A lone glutamine lay among valines, isoleucines and leucines on the β-strands of the target, an RNA-binding S4 domain-containing protein from Acetobacteraceae. A series of nanobody mutants was ranked against this protein, each compared with the template, meaning the best design up to that point. None was made or assayed, and all structures and effects on binding are predictions.

Target sequence: MDAQRLDLWFFYARLAKSRNLCSNFIEKGTVRLNGQRILKAHSKVRVGDILTFPLPSAPMTIKVWQVLKLGNRRGPAPEAMQLYLDIKE

Starting nanobody: EVQLLESGGGEVQPGGSLRLSCAASGFTLSKYVMSWYRQAPGKQREWVSTIWKSGRTYYAESVKGRFTISRDNAKNTLYLQMSSLRAEDTAVYYCATLDLSGGSAYSLDREFYWGQGTLVTVKP

This is the structural model for those sequences.
């Protein structure tokens, strides 16, 4: 089963404007992958994984995303939104 | 106390069918996103299927058209109906809940719980 680095996946999902910003966000230690806190930006994600994290622009809002697809490029926002399912508003 | 208990596994011939059950206690299953995962010997656990609170369902490509996730809210039980089984479906199957935080939008201590698993063996 294919896996992708989380910093790259977040970048394709448009969590932040650059891969470095996505890496820095992960390294803050506020991201959980399948319930486990992670600190490494190169952590691997797979389709079906659950990510829980505070929204960078509104840290009081906690997002729960299920990975639906791995990315292959940073496309426009509608394409990026196809990579995940947002379980909560 | 949260408990998830899988059952219904067993040995089956290729092309056969099984229905797995996951009895939930300690929470109301229909208020949370529920999933099935599986793990073959020597492999990482892989996602199989998810059912949303709304009842909307999603499937891994490898099982789409062959497996059906469902739930019975009165029995607080999740199901996985498997058909057209293949040797590569041999695995321990786990049900899981994706988030038991109780609806707190401000907590990072959301919990992800797994059952004990039930073995499905598809004979070569």
């Amino acid at each position: 089963m294919d896996a992708q680095r989380l910093d790259l996946w977040f970048f394709y999902a448009r969590l932040a404007k650059s891969r470095n910003l996505c890496s820095n966000f992960i390294e803050k230690g506020t991201v959980r992958l399948n319930g486990q806190r992670i600190l490494k930006a190169h952590s691997k994600v797979r389709v079906g994984d659950i990510l829980t994290f505070p929204l960078p622009s509104a840290p009081m809002t906690i997002k729960v995303w299920q990975v639906l697809k791995l990315g292959n490029r940073r496309g426009p926002a509608p394409e990026a939104m196809q990579l995940y399912l947002d379980i909560k508003e | 106390e949260v408990q998830l208990l899988e059952s219904g596994g067993g040995e089956v011939q290729p092309g056969g069918s099984l229905r797995l059950s996951c009895a939930a206690s300690g929470f109301t299953l229909s208020k949370y996103v529920m999933s099935w995962y599986r793990q073959a010997p020597g492999k990482q656990r892989e996602w199989v299927s998810t059912i949303w609170k709304s009842g909307r369902t999603y499937y891994a490509e490898s099982v789409k058209g062959r497996f059906t996730i469902s739930r019975d809210n009165a029995k607080n039980t999740l199901y996985l109906q498997m058909s057209s089984l293949r040797a590569e479906d041999t695995a321990v199957y786990y049900c899981a809940t994706l988030d038991l935080s109780g609806g707190s939008a401000y907590s990072l201590d959301r919990e992800f719980y797994w059952g004990q698993g039930t073995l499905v063996t598809v004979k070569p």

Mutating tyrosine 58 to tryptophan, in the nanobody's CDR2, scored level with the starting template and was not kept. Neither design could be placed reliably on the target, so the larger ring could not be judged by its contacts.

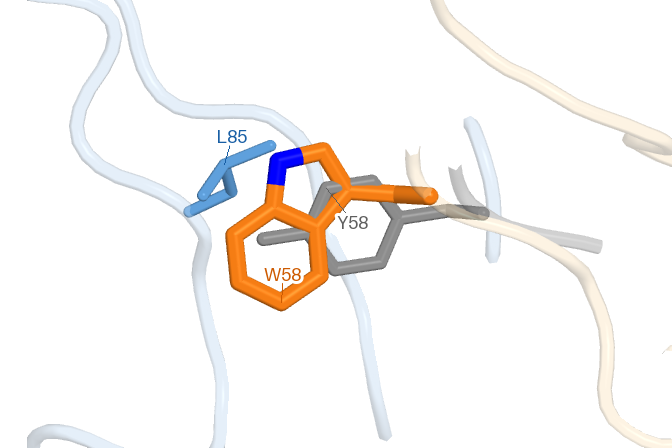
Tyrosine 58 to tryptophan near target Leu85, with the old side chain gray, the new one orange and the target blue. Here and below, any dashes link polar atoms that lie close in one sampled model; the text follows the consensus of the predictions, so the two can differ.

Changing phenylalanine 112 to leucine, in CDR3, scored below the template and was dropped. The binding geometry remained uncertain, leaving the cost of removing the aromatic ring unexplained.

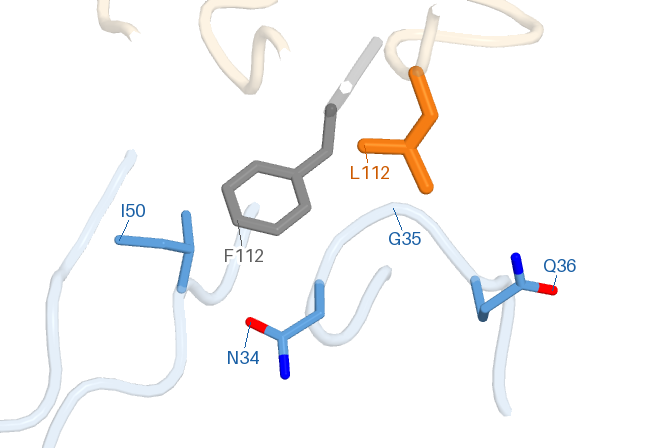
Phenylalanine 112 to leucine, with target Asn34, Gly35, Gln36 and Ile50.

The double mutation of tryptophan 52 to isoleucine and arginine 110 to phenylalanine was strongly favored by the calculation, and this mutant became the template. A defined complex emerged, with Ile52 of CDR2 against target Leu85 and Phe110 of CDR3 against target Gly35 and Ile50. Both new side chains plausibly suited these nonpolar surfaces, though this comparison could not divide the credit.

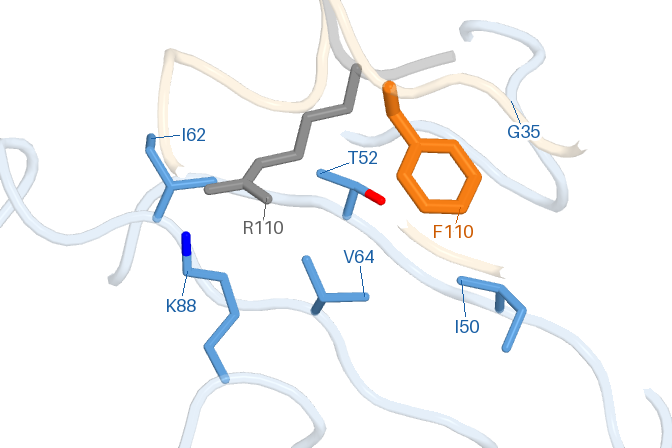
Arginine 110 to phenylalanine, with target residues including Gly35, Ile50 and Thr52.

A mutant combining tyrosine 58 to isoleucine with phenylalanine 110 to serine underperformed in silico. Binder Tyr58 had touched target Leu68 and Leu85, whereas isoleucine reached only Leu85, and Ser110 gave up the contacts with target Gly35 and Ile50. Either loss of packing could have been responsible, despite a new contact between binder Asp99 and target Lys88.

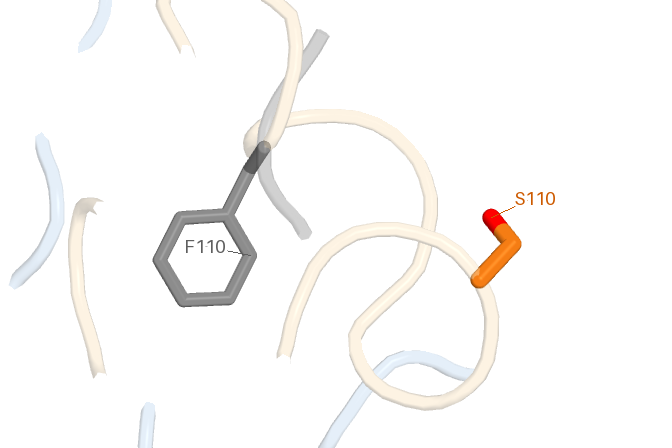
Phenylalanine 110 to serine, with the old binder superimposed on the new pose.

Together, threonine 50 to tyrosine and serine 107 to arginine were predicted to be severely damaging. Thr50 of CDR2 had hydrogen-bonded to target Gln66, while tyrosine lay against target Val64 and Ile87 instead. In CDR3, Ser107 had grazed target Arg32, and arginine found no lasting partner. The nanobody shifted, separating its Val33, Tyr37 and Trp47 from target Ile87, Gln66 and Val47, respectively. Crowding by the ring or repulsion between arginines may have contributed, and neither mutation was retained.

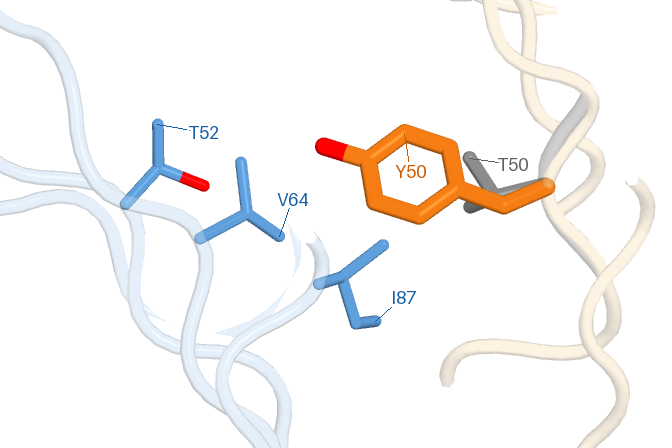
Threonine 50 to tyrosine near target Thr52, Val64 and Ile87, with the old binder overlaid on the new pose.

Mutating leucine 98 to arginine, in CDR3, scored far below the template. Leucine had rested on target Ile50, and the mutant no longer had a dependable binding geometry. A charged group was probably hard to accommodate against this hydrocarbon surface.

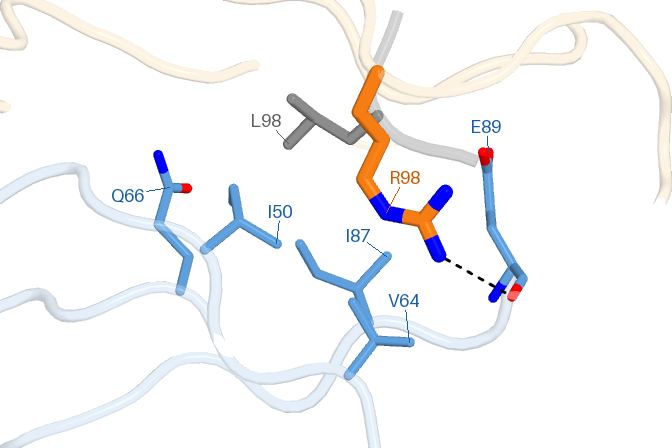
Leucine 98 to arginine, with target Ile50, Val64, Gln66, Ile87 and Glu89.

The CDR3 pair of glycine 102 to serine and tyrosine 106 to serine was predicted to be tolerated, without gain, and the template stood. Binder position 102 made no persistent contact in either form, and Tyr106 had only brushed target Ile62, so there was apparently little to lose.

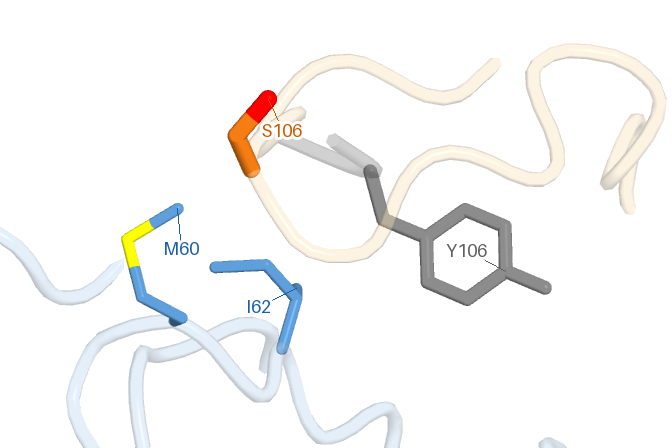
Tyrosine 106 to serine near target Met60 and Ile62, with the old binder overlaid on the new pose.

Changing leucine 98 to glycine was predicted to destabilize the complex greatly. The contact with target Ile50 vanished along with the side chain. Glycine probably left a gap in the interface and may also have loosened the base of CDR3.

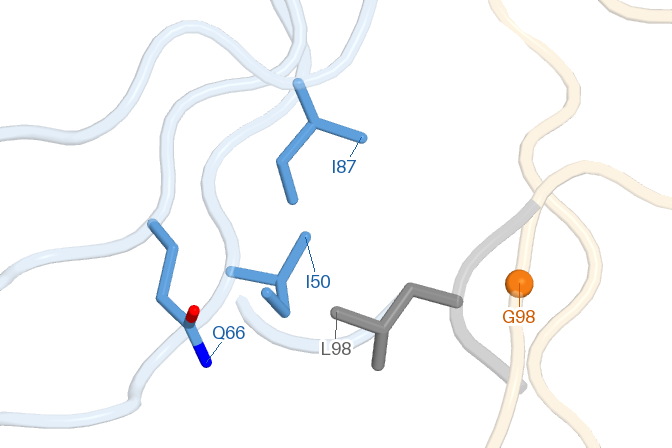
Leucine 98 to glycine, with target Ile50, Gln66 and Ile87.

The mutation of tyrosine 106 to arginine was neutral in the calculation and was not carried forward. The ring's glancing contact with target Ile62 disappeared, and arginine formed nothing steady in its place. As with serine, the result suggested that this template depended little on that side chain.

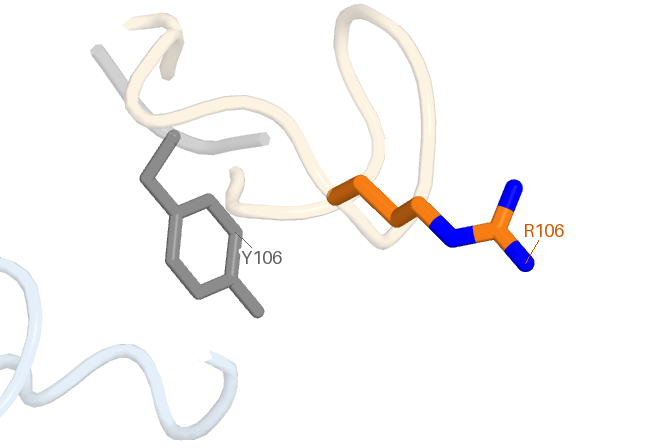
Tyrosine 106 to arginine, with the old binder superimposed on the new pose.

Converting leucine 98 to isoleucine scored about even with the template, which kept its leucine. Packing against target Ile50 gave way to light contacts with Ile50 and Val64. The isomers share their volume and nonpolar character, which seemed to matter more here than where the chain branched.

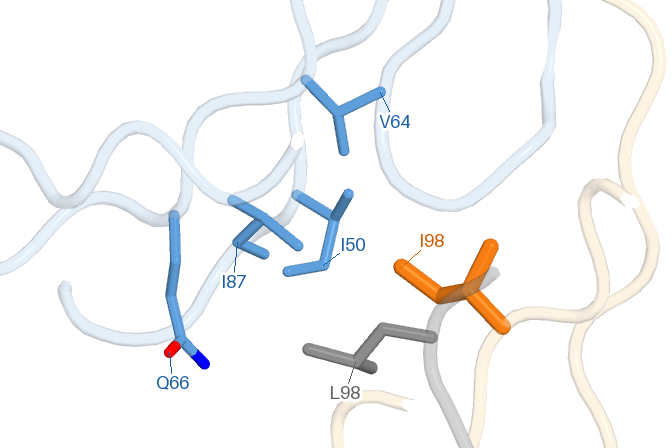
Leucine 98 to isoleucine, with target Ile50, Val64, Gln66 and Ile87.

Mutating glycine 103 to valine, in CDR3, was predicted to be advantageous and was adopted into the template. Glycine had made no sustained contact, whereas valine met target Ile62, and nearby binder Ala105 settled against target Met60. The added hydrocarbon appeared to extend the nonpolar interface along the loop.

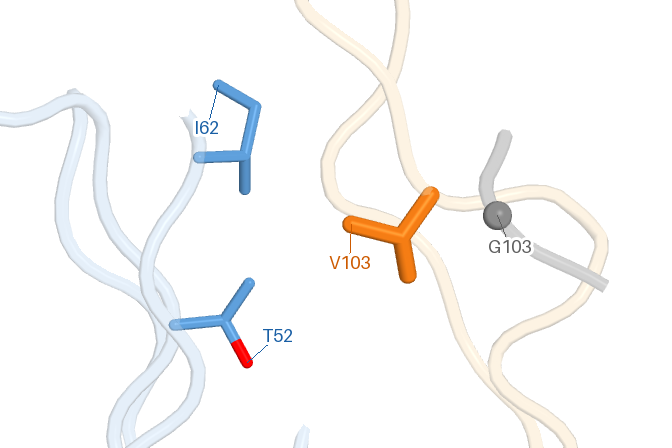
Glycine 103 to valine near target Thr52 and Ile62, with the old binder overlaid on the new pose.

The mutant carrying leucine 100 to arginine outperformed the template in silico and replaced it. This CDR3 leucine had touched target Val64 and Glu89. Arginine kept both, added target Ile87 and Lys88, and hydrogen-bonded to the target backbone at Ile62 and Ile87. Its methylene chain can pack like a hydrocarbon while its tip donates hydrogen bonds to carbonyls, a combination that probably explained the gain.

The surrounding contacts also changed. Binder Leu98 gained target Val64 and Ile87, and binder Val103 gained Val64, while binder Val33, Leu108 and Phe112 parted from target Ile87, Thr30 and Ile50, respectively.

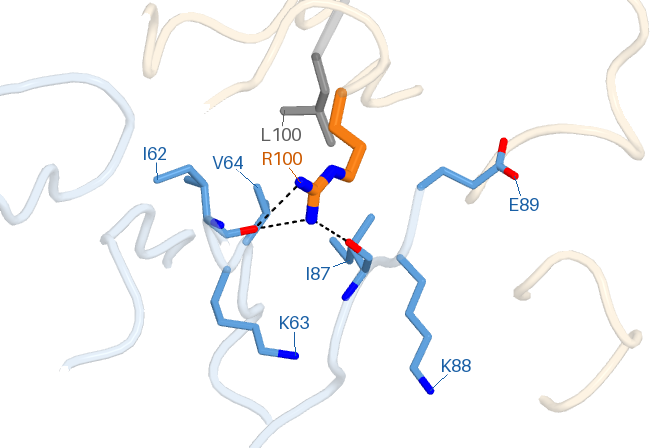
Leucine 100 to arginine, with target residues including Ile62, Val64, Ile87 and Glu89.

Changing phenylalanine 110 to tyrosine was predicted to stabilize the complex, giving a new template. The ring stayed on target Ile50, and the packing contact with target Gly35 became a hydrogen bond to its backbone. Since the side chains differ only by a hydroxyl, that bond was the likely source of the benefit.

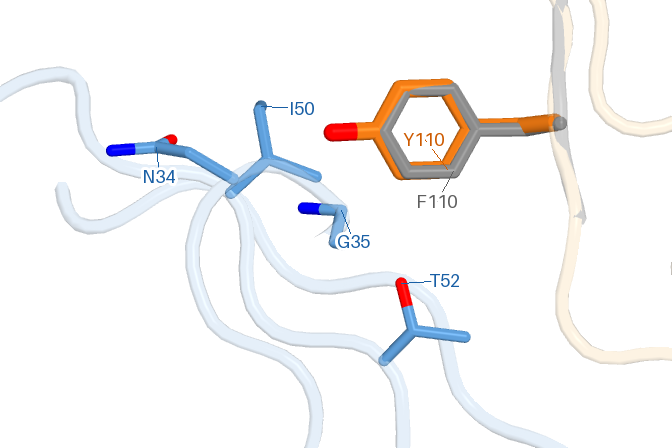
Phenylalanine 110 to tyrosine, with target Asn34, Gly35, Ile50 and Thr52.

The mutation of arginine 100 to methionine was heavily disfavored by the calculation. In this template, arginine formed a salt bridge with target Glu89 as well as its backbone hydrogen bonds. Methionine preserved only the packing against target Val64 and Ile87, and binder Val103 also lost touch with Val64. Like leucine, it supplied a nonpolar chain without the charged, hydrogen-bonding tip that this site seemed to reward.

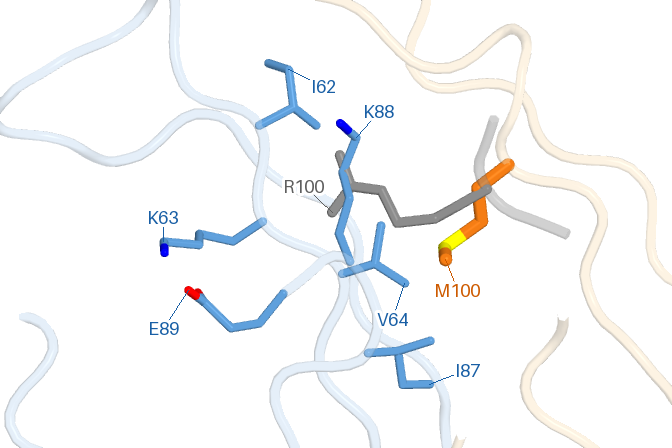
Arginine 100 to methionine, with target residues including Ile62, Val64, Ile87 and Glu89.

Returning isoleucine 52 to tryptophan scored far below the template, so isoleucine stayed. Both residues contacted target Leu85. Elsewhere, binder Arg100 lost its packing against target Ile87, and binder Leu108 gained target Thr30 and Pro54. These changes did not readily explain so large a penalty, although the bulky indole may have altered how the nanobody sat. The single mutation did show that position 52 mattered in its own right.

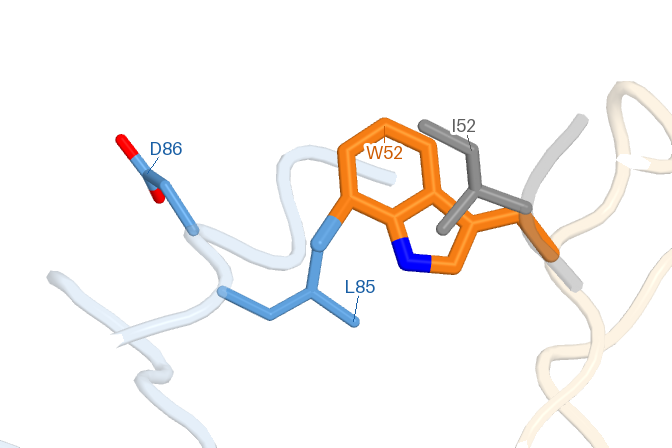
Isoleucine 52 to tryptophan, with target Leu85 and Asp86.

Mutating leucine 98 to tryptophan was predicted to be highly damaging. Tryptophan still touched target Ile50 and Ile87, but binder Arg100 lost its contact with target Val64 and its hydrogen bonds to the target backbone. Binder Tyr37 and Gln44 gained hydrogen bonds to the target's Gly48 backbone and Arg46, respectively, and binder Tyr110 reached target Thr52, without making up the deficit. The large ring apparently found room at the expense of Arg100.

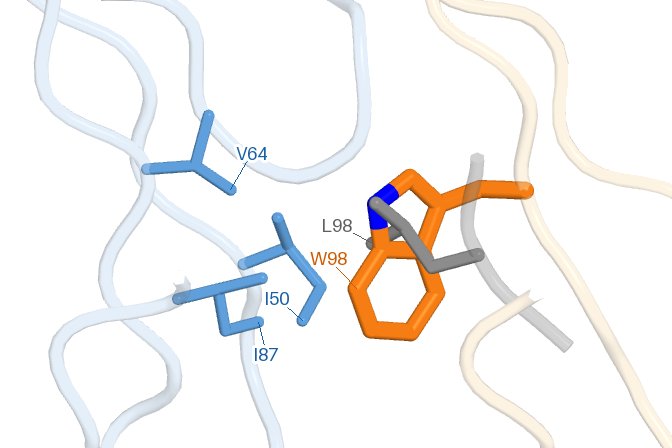
Leucine 98 to tryptophan, with target Ile50, Val64 and Ile87.

The best design of the series differed from the start at Ile52, Arg100, Val103 and Tyr110. It scored far above the starting nanobody, and its interface was predicted with confidence.

Final nanobody: EVQLLESGGGEVQPGGSLRLSCAASGFTLSKYVMSWYRQAPGKQREWVSTIIKSGRTYYAESVKGRFTISRDNAKNTLYLQMSSLRAEDTAVYYCATLDRSGVSAYSLDYEFYWGQGTLVTVKP

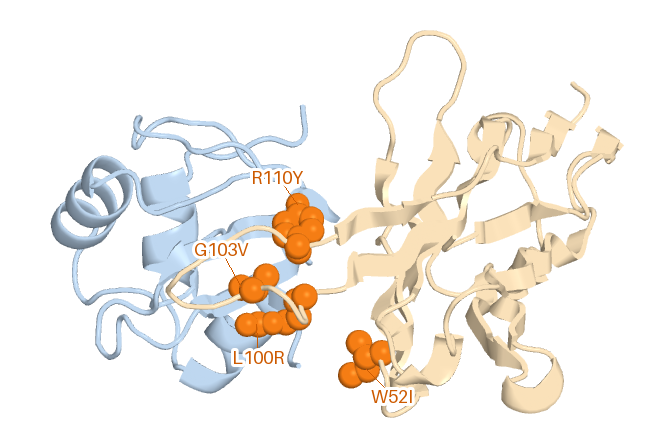
The final complex, with the target pale blue, the binder pale orange and the side chains that differ from the start as orange spheres.

The predictions favored a binder that covered the target's nonpolar strands with moderately sized aliphatic side chains: isoleucine at 52 against target Leu85, leucine or isoleucine at 98 near target Ile50, and valine at 103 against target Ile62. They also favored residues that combined packing with polar bonds, namely arginine at 100, reaching the target backbone and Glu89, and tyrosine at 110, bonding to the backbone of target Gly35.

In the modelled complex, binder Tyr37 and Thr50 hydrogen-bonded to target Gln66, binder Trp47 and Tyr58 covered target Leu68, and binder Asp109 paired with target Arg32, though their separate contributions were not established. Binder positions 102 and 106 accepted the substitutions tried. The calculation argued most strongly against tryptophan at 52, methionine in place of Arg100, and a positive charge, a bulky ring or a missing side chain at 98.